# Fitting antibody loops to a secretion sorting domain

A protein surface that mixes charged and nonpolar side chains poses a chemical problem: a binder must shield the oily groups from water without burying charges that have no partner. Here that surface belongs to a secretion system C-terminal sorting domain-containing protein from the Bacteroidota/Chlorobiota group, and the binder is an antibody Fv. All structures and binding outcomes come from computational prediction, not measurement.

Target sequence: MKKLFFFICLLSLSSVSFSQKKESNKNFEVYPNPAIDYLNIKFDGKSNIMNKSFSVHSLIGNKVDITTENLSENTIRISLRDLNSGFYFLSLTDKSTERREIVKFLKIN

Starting design: VH: QVQLVQSGAEVKKPGASVKVSCKASGYTFTRYGIHWVRQAPGQGLEWMGYIYDLEDEIKYNEKFKGKATMTSDTSASTAYMELSSLRSDDTAVYYCARDLGTSRELKYWGQGTTVTVSS VL: DIVMTQSPSTLSASVGDRVTITCKASQSIALFIAWYQQKPGKAPKLLISDDGKLASGVPSRFSGSGSGTEFTLTISSLQPDDFATYFCQQALEDPPTFGQGTKLEIK

Predicted starting complex, target first:
């Protein structure tokens, strides 16, 4: 019974994804890029968007002021209206784990 | 107090495998990533990848895909790294390190495990 | 991968000196750099986090500065305990990469 259960569990788990060996994949999308007036961040349905915080930095490292709004339960919009054209870094932090992801984007007029 | 204790030094022949362990204590093991960093003799530091159990996440530096295999045993608060098909240029000190949660900054380090590959 | 280039490779200095170590990134990493100290036979020790703050227990004579592609680590008054090898690390993207190191030796 234990050997058969172990065999079935290994075959089933190995065909999907190993909980211990899952390669890192982004569970969010950032668009558009290039961006004009806004940047959207869409999370997959497993993410808790209320646990996320955001910051934006210029290429030279200056933190820029941003405003955000929730477009839906899994999508946040960042206003870029007051930003000069150029490259920026979006920093996404999970508030509960403090884990951070960084995405480069281009602001255009 | 956070502590990472690694397994002892290993001497291997080319073509063999080695599995290095990293036992963590003093914190909730699943909430932070365990990273592996190698340092060849007289050389700098190379990031190899991490394992992060809370999100079921594992990431490899492309340079080490197929060479290194990272696993963990959450119930034992232990991370493992296995190196396969060892070559003489795999001779190095291998460190495990815990991140800060916010980035790839490595605050807590194991003492290092020396792996020597010689014919 | 982002290449981190440190200069100088070796630095000779005396106790009490002000020393600086420079790190250049091959592309902008904004402010996302960390600094480590390593003594022979020991693991690296985090000195400065990517927010510019000193790690706990690190003396205030250590400071980091810079942004974009050029960064410096400064030791304002060198102490005997500071003779070691220093590494910068970009913490912006995977794989995180380290500079090749700067060995700080007693003159």
């Amino acid at each position: 019974m234990k050997k058969l259960f172990f065999f079935i569990c290994l075959l089933s788990l190995s065909s999907v994804s190993f909980s211990q060996k899952k390669e890192s994949n982004k569970n969010f999308e950032v668009y558009p890029n290039p961006a004009i007036d806004y940047l959207n961040i869409k999370f997959d349905g497993k993410s808790n968007i209320m646990n996320k915080s955001f910051s934006v930095h210029s290429l030279i490292g200056n933190k820029v002021d941003i405003t955000t709004e929730n477009l839906s339960e899994n999508t946040i919009r960042i206003s870029l209206r007051d930003l000069n054209s150029g490259f920026y870094f979006l920093s996404l932090t999970d508030k509960s784990t403090e884990r951070r992801e960084i995405v480069k984007f281009l602001k255009i007029n | 107090q956070v502590q990472l204790v690694q397994s002892g030094a290993e001497v291997k022949k080319p073509g063999a495998s080695v599995k290095v362990s990293c036992k963590a204590s003093g914190y909730t093991f699943t909430r932070y990533g365990i990273h592996w960093v190698r340092q060849a003799p007289g050389q700098g530091l190379e990031w190899m990848g991490y394992i992060y159990d809370l999100e079921d996440e594992i990431k490899y530096n492309e340079k080490f895909k197929g060479k290194a295999t990272m696993t963990s045993d959450t119930s034992a608060s232990t991370a493992y790294m296995e190196l396969s098909s060892l070559r003489s240029d795999d001779t190095a000190v291998y460190y495990c390190a815990r991140d800060l949660g916010t980035s790839r900054e490595l605050k807590y380090w194991g003492q290092g495990t020396t792996v020597t590959v010689s014919s | 991968d982002i290449v981190m280039t440190q200069s100088p490779s070796t630095l000779s200095a005396s106790v009490g000196d002000r020393v600086t170590i420079t790190c250049k990134a091959s592309q902008s990493i904004a402010l996302f750099i960390a600094w480590y100290q390593q003594k022979p036979g020991k693991a690296p020790k985090l000195l400065i986090s990517d927010d510019g703050k000193l790690a706990s227990g690190v003396p205030s004579r250590f400071s980091g500065s810079g942004s974009g592609t050029e960064f410096t680590l400064t030791i304002s008054s060198l102490q005997p305990d500071d003779f070691a090898t220093y590494f910068c690390q970009q913490a912006l993207e995977d794989p995180p990469t380290f500079g090749q190191g700067t060995k700080l030796e007693i003159k």

Numbering is sequential along each chain. Each variant is built from and compared with the baseline, the best design so far.

## The second and third heavy-chain loops

The first variant changes heavy-chain Y to F at position 50, D to Y at position 56 and E to D at position 57. Predicted binding is reduced. These CDR-H2 replacements remove a hydroxyl, trade an acid for a ring and shorten another acid. Neither this variant nor the start docks reliably, so contacts cannot explain the result.

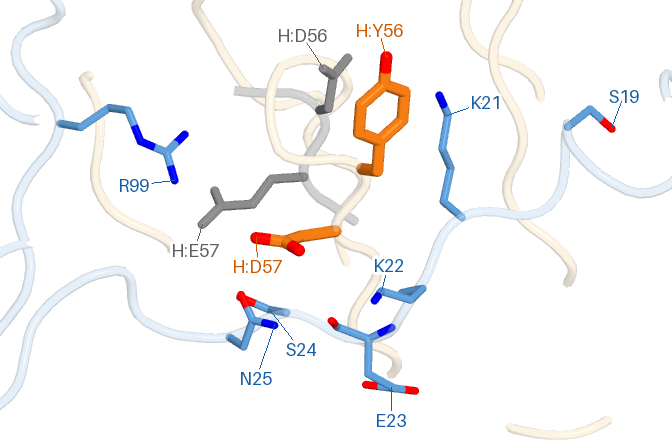
Heavy-chain D to Y at position 56 and E to D at position 57, with old side chains gray, new ones orange and target residues, including K21, S24 and R99, blue. The close-ups each come from a single predicted structure, whose polar contacts are dashed; the discussion ignores those that don't recur across predictions.

Next come heavy-chain Y to D at position 52 and G to Y at position 101, with light-chain S to V at position 28. This variant scores below the start. An aromatic ring leaves CDR-H2 and another appears in CDR-H3, but the antibody's placement remains too uncertain to interpret.

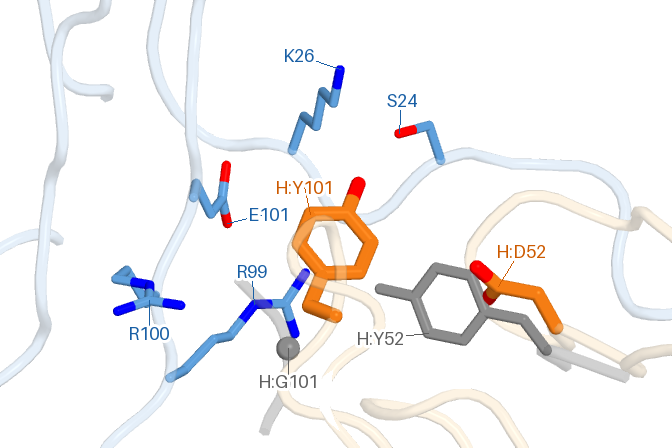
Heavy-chain Y to D at position 52 and G to Y at position 101 near target K26, R99 and R100, with the old binder overlaid on the new pose.

With heavy-chain D to L at position 56 and T to E at position 102, plus light-chain S to L at position 28, predicted binding is essentially unchanged. Light-chain L28 meets target L59 and I60, while heavy-chain L56 finds no lasting partner. Heavy-chain E102 forms a salt bridge with target K26 but also approaches target E101, so attraction and repulsion may cancel. The start remains the baseline.

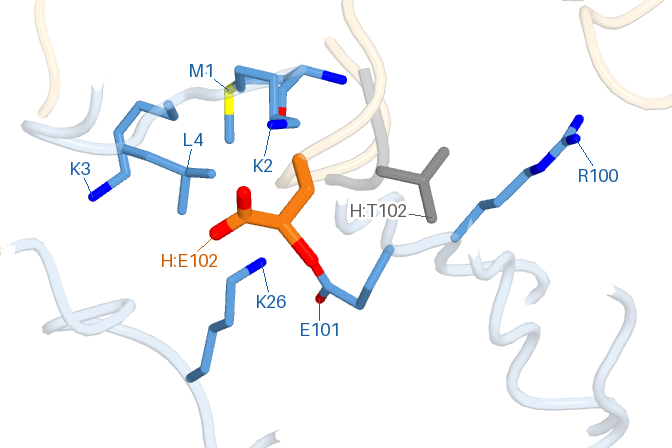
Heavy-chain T to E at position 102 near target K26, R100 and E101, with the old binder overlaid on the new pose.

Another variant combines heavy-chain G to P at position 101 and R to K at position 104 with light-chain L to V at position 92. Predicted affinity rises sharply, and this becomes the baseline. In the now well-defined complex, heavy-chain P101 rests against target E98 and makes a backbone hydrogen bond with target R99, while heavy-chain K104 pairs with target E101. Light-chain V92, in CDR-L3, lies against the hydrophobic target residues F89 and I102. Proline may stiffen CDR-H3 in a shape that suits the target strand, although no single replacement can be credited.

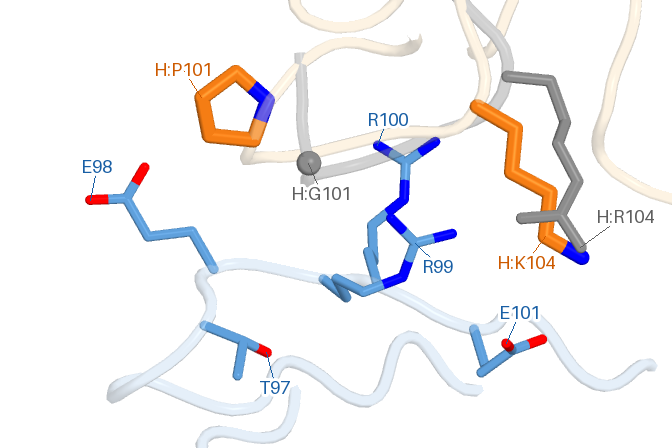
Heavy-chain G to P at position 101 and R to K at position 104, with target T97 through E101.

## The rim and the loops around the charged strand

Changing light-chain D to T at position 51 is expected to enhance affinity, and the replacement is kept. Neither side chain holds a contact with the target from this CDR-L2 position, so the effect is presumably indirect. Heavy-chain Y50 and E55 gain hydrogen bonds to target K26 and N27 respectively, and heavy-chain Y32 meets target T97, while heavy-chain P101 loses its earlier contacts.

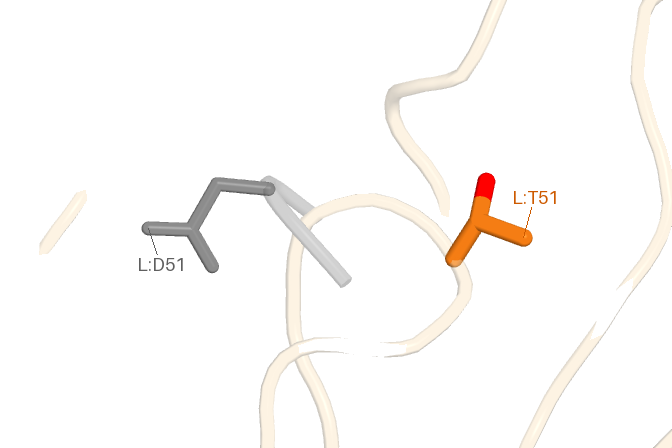
Light-chain D to T at position 51, with the old binder overlaid on the new pose and no target residue near enough to draw.

Heavy-chain Y to W at position 50 and L to E at position 100, together with light-chain S to Y at position 28, leave computed binding about level. The heavy-chain replacements give up the hydrogen bond to target K26 and leucine's packing against target R99. Light-chain Y28 covers target L59 and I60 but loses serine's bond to the L59 backbone. A new hydrogen bond from heavy-chain Y52 to target R99 may help compensate. The baseline stands.

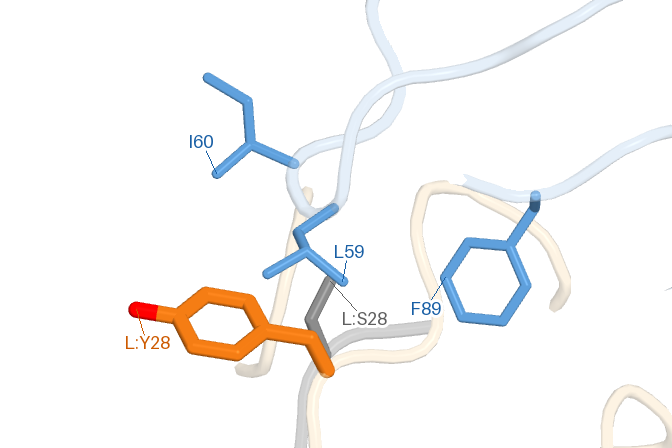
Light-chain S to Y at position 28, with target L59, I60 and F89.

The next variant makes heavy-chain replacements of R to Y at position 31, E to W at position 57 and S to K at position 103. Predicted affinity falls. Heavy-chain S103 hydrogen-bonds to the target R100 backbone and to target E101, whereas lysine only leans on R100. Heavy-chain Y31 loses arginine's contact with target T97, and W57 lies against target S24 and N25 instead of K26. New salt bridges to target K21 apparently do not repay the losses.

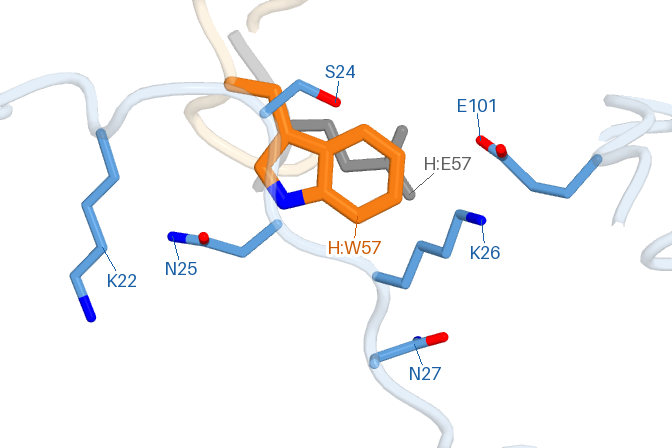
Heavy-chain E to W at position 57, with target S24, N25, K26 and N27.

With heavy-chain S to T at position 103 and E to S at position 105, plus light-chain A to L at position 91, computed binding goes up, and all three join the baseline. Their own contacts explain little. Heavy-chain T103 loses serine's hydrogen bonds, position 105 stays out of steady contact, and light-chain L91 only grazes target I102, as alanine does. The benefit may come from a shift in pose, which brings heavy-chain I58 against target K21 and heavy-chain P101 against target E98 and R99.

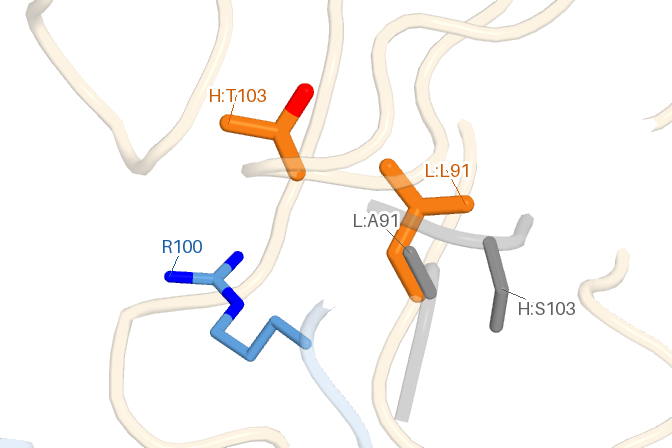
Heavy-chain S to T at position 103 and light-chain A to L at position 91, with target R100 and the old binder overlaid on the new pose.

Changing heavy-chain E to D at position 55 makes no appreciable difference to predicted binding and is not kept. The shorter acid loses the hydrogen bond to target N27, which suggests that this bond contributes little.

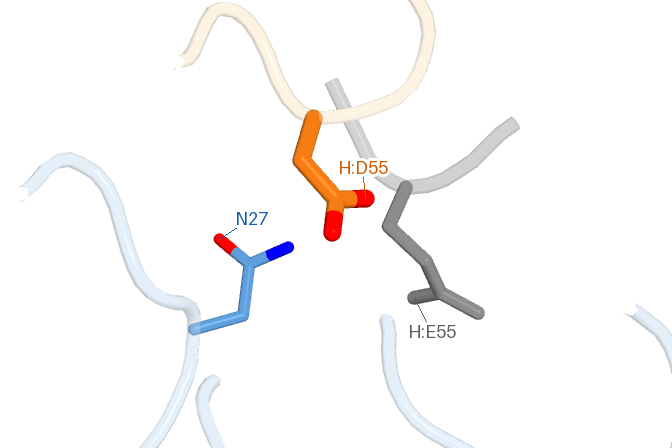
Heavy-chain E to D at position 55, with target N27.

## The heavy-chain loops and the first light-chain loop

A variant with heavy-chain D to A at position 99 and P to L at position 101, plus light-chain S to L at position 28, scores far below the baseline. Alanine removes the salt bridge between heavy-chain D99 and target R99. Light-chain L28 loses the hydrogen bond to target L59 and the contact with F89, while heavy-chain L101 preserves proline's contacts. The lost charge pair is a plausible cause, though it is not tested alone.

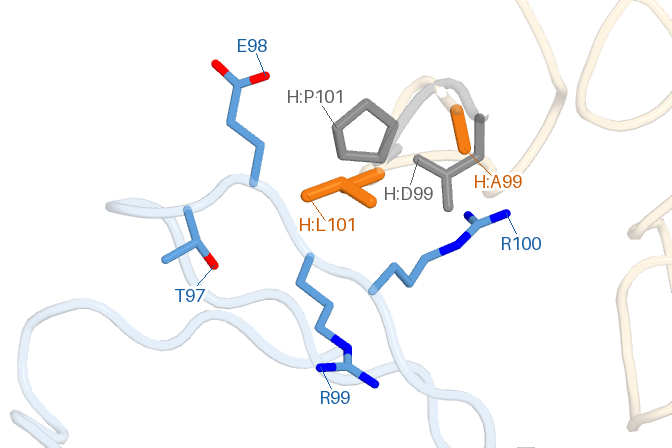
Heavy-chain D to A at position 99 and P to L at position 101, with target T97 through R100.

After heavy-chain G to A at position 33, E to K at position 55 and K to N at position 104, predicted affinity holds about steady, and the baseline stays. Heavy-chain K104 pairs with target E101 but sits near the positive target R99. Asparagine drops both attraction and repulsion and bonds to the target R100 backbone, perhaps an even trade. Heavy-chain K55 loses the bond to target N27, and A33, like glycine, only brushes target R99.

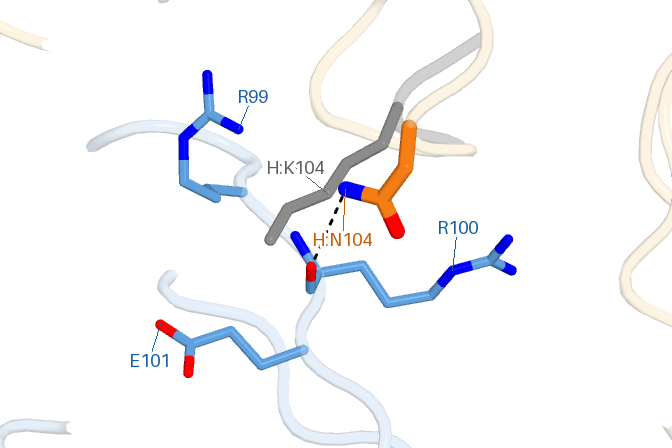
Heavy-chain K to N at position 104, with target R99, R100 and E101.

Heavy-chain D to K at position 99 is then combined with light-chain S to L at position 28 and A to L at position 30. Predicted binding is greatly reduced, and no reliable docking remains. Lysine puts a positive charge where aspartate pairs with target R99, and the leucines replace small residues lying against target F89. Repulsion, crowding or both could be responsible.

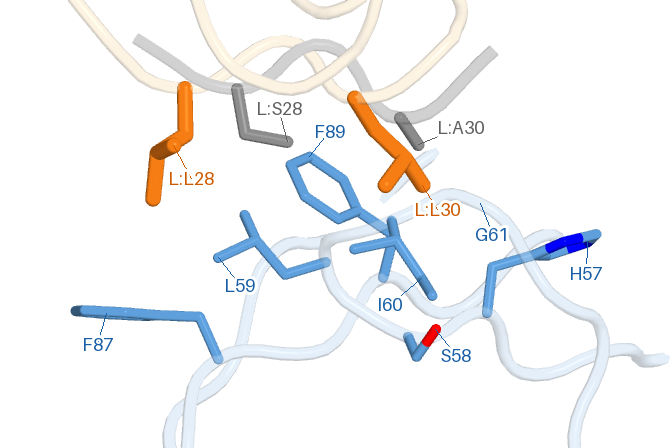
Light-chain S to L at position 28 and A to L at position 30, with target H57, L59, I60 and F89.

## Around target H57 and R100

On its own, light-chain F to Q at position 32 is expected to reduce affinity. The phenylalanine ring lies against target H57, R100 and I102. Glutamine offers just a hydrogen bond to R100, and neighbouring light-chain L31 also loses touch with H57. Broad nonpolar packing appears to be worth more here than the polar bond.

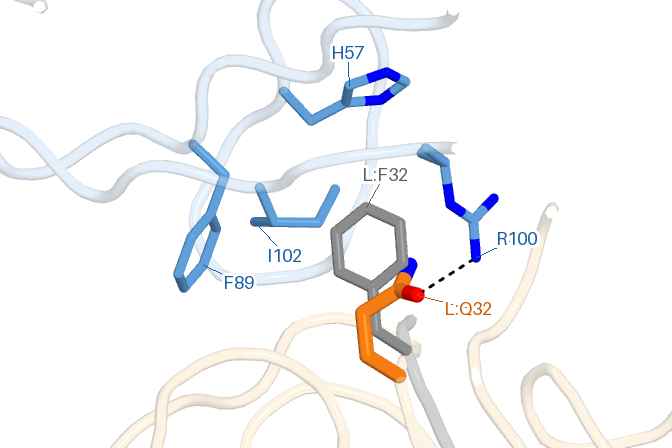
Light-chain F to Q at position 32, with target H57, F89, R100 and I102.

With heavy-chain G to E at position 33 and T to D at position 103, plus light-chain D to Y at position 50, computed binding goes down. Heavy-chain E33 gains a salt bridge to target R99, and D103, like threonine, hardly reaches target R100. However, R100 loses both its salt bridge with light-chain D50 and its packing with light-chain F32, which may outweigh the gain.

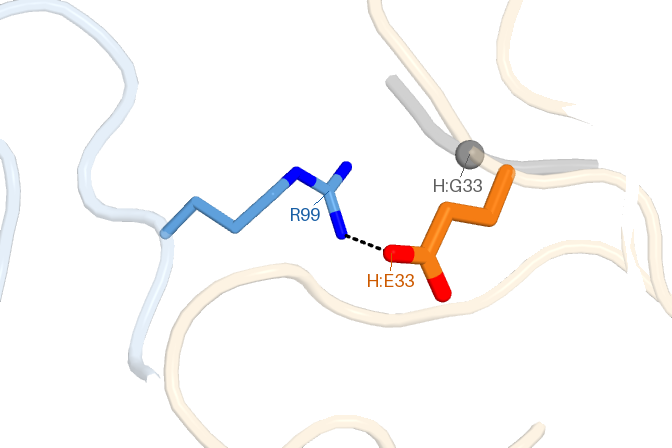
Heavy-chain G to E at position 33, with target R99.

Heavy-chain R to H at position 31 comes with light-chain A to Y at position 30 and F to V at position 32. Predicted affinity falls. Light-chain Y30 bonds to target H57 and spreads over G61, F89 and I102, but the small light-chain V32 only skims target R100 and I102. Heavy-chain H31 also loses arginine's bond to the target S96 backbone. The result again fits a preference for the ring at light-chain position 32.

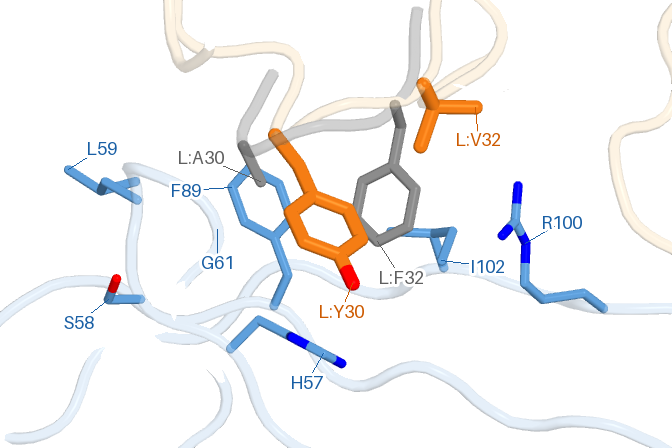
Light-chain A to Y at position 30 and F to V at position 32, with target H57, F89, R100 and I102.

## The whole interface

The best design overall carries heavy-chain P101, T103, K104 and S105 with light-chain T51, L91 and V92. It scores far above the start, with a confidently predicted interface.

Final design: VH: QVQLVQSGAEVKKPGASVKVSCKASGYTFTRYGIHWVRQAPGQGLEWMGYIYDLEDEIKYNEKFKGKATMTSDTSASTAYMELSSLRSDDTAVYYCARDLPTTKSLKYWGQGTTVTVSS VL: DIVMTQSPSTLSASVGDRVTITCKASQSIALFIAWYQQKPGKAPKLLISDTGKLASGVPSRFSGSGSGTEFTLTISSLQPDDFATYFCQQLVEDPPTFGQGTKLEIK

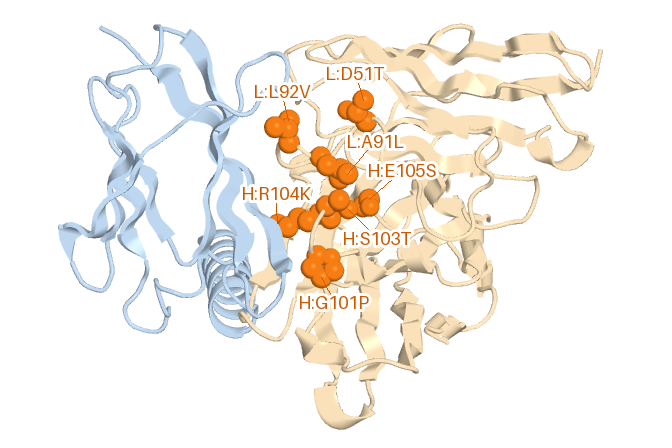
The final complex, with the target pale blue, the binder pale orange and side chains that differ from the start as orange spheres.

Along the target's charged strand, the predictions favor backbone pairing supported by acidic side chains. Heavy-chain P101 and T102 bond to the backbone of target R100 and E98, while heavy-chain D99 and light-chain D50 pair with target R99 and R100 respectively. Heavy-chain positions 55 and 104 appear more tolerant of other polar residues.

On the patch formed by target H57, L59, F89 and I102, the predictions favor an aromatic ring at light-chain position 32, accompanied in the best design by a compact hydrophobic valine at 92 and small residues at 28 and 30. They argue against giving up that ring and, less directly because those replacements come in groups, against removing either acid or reversing the charge at heavy-chain position 99, even where the variant gains contacts elsewhere.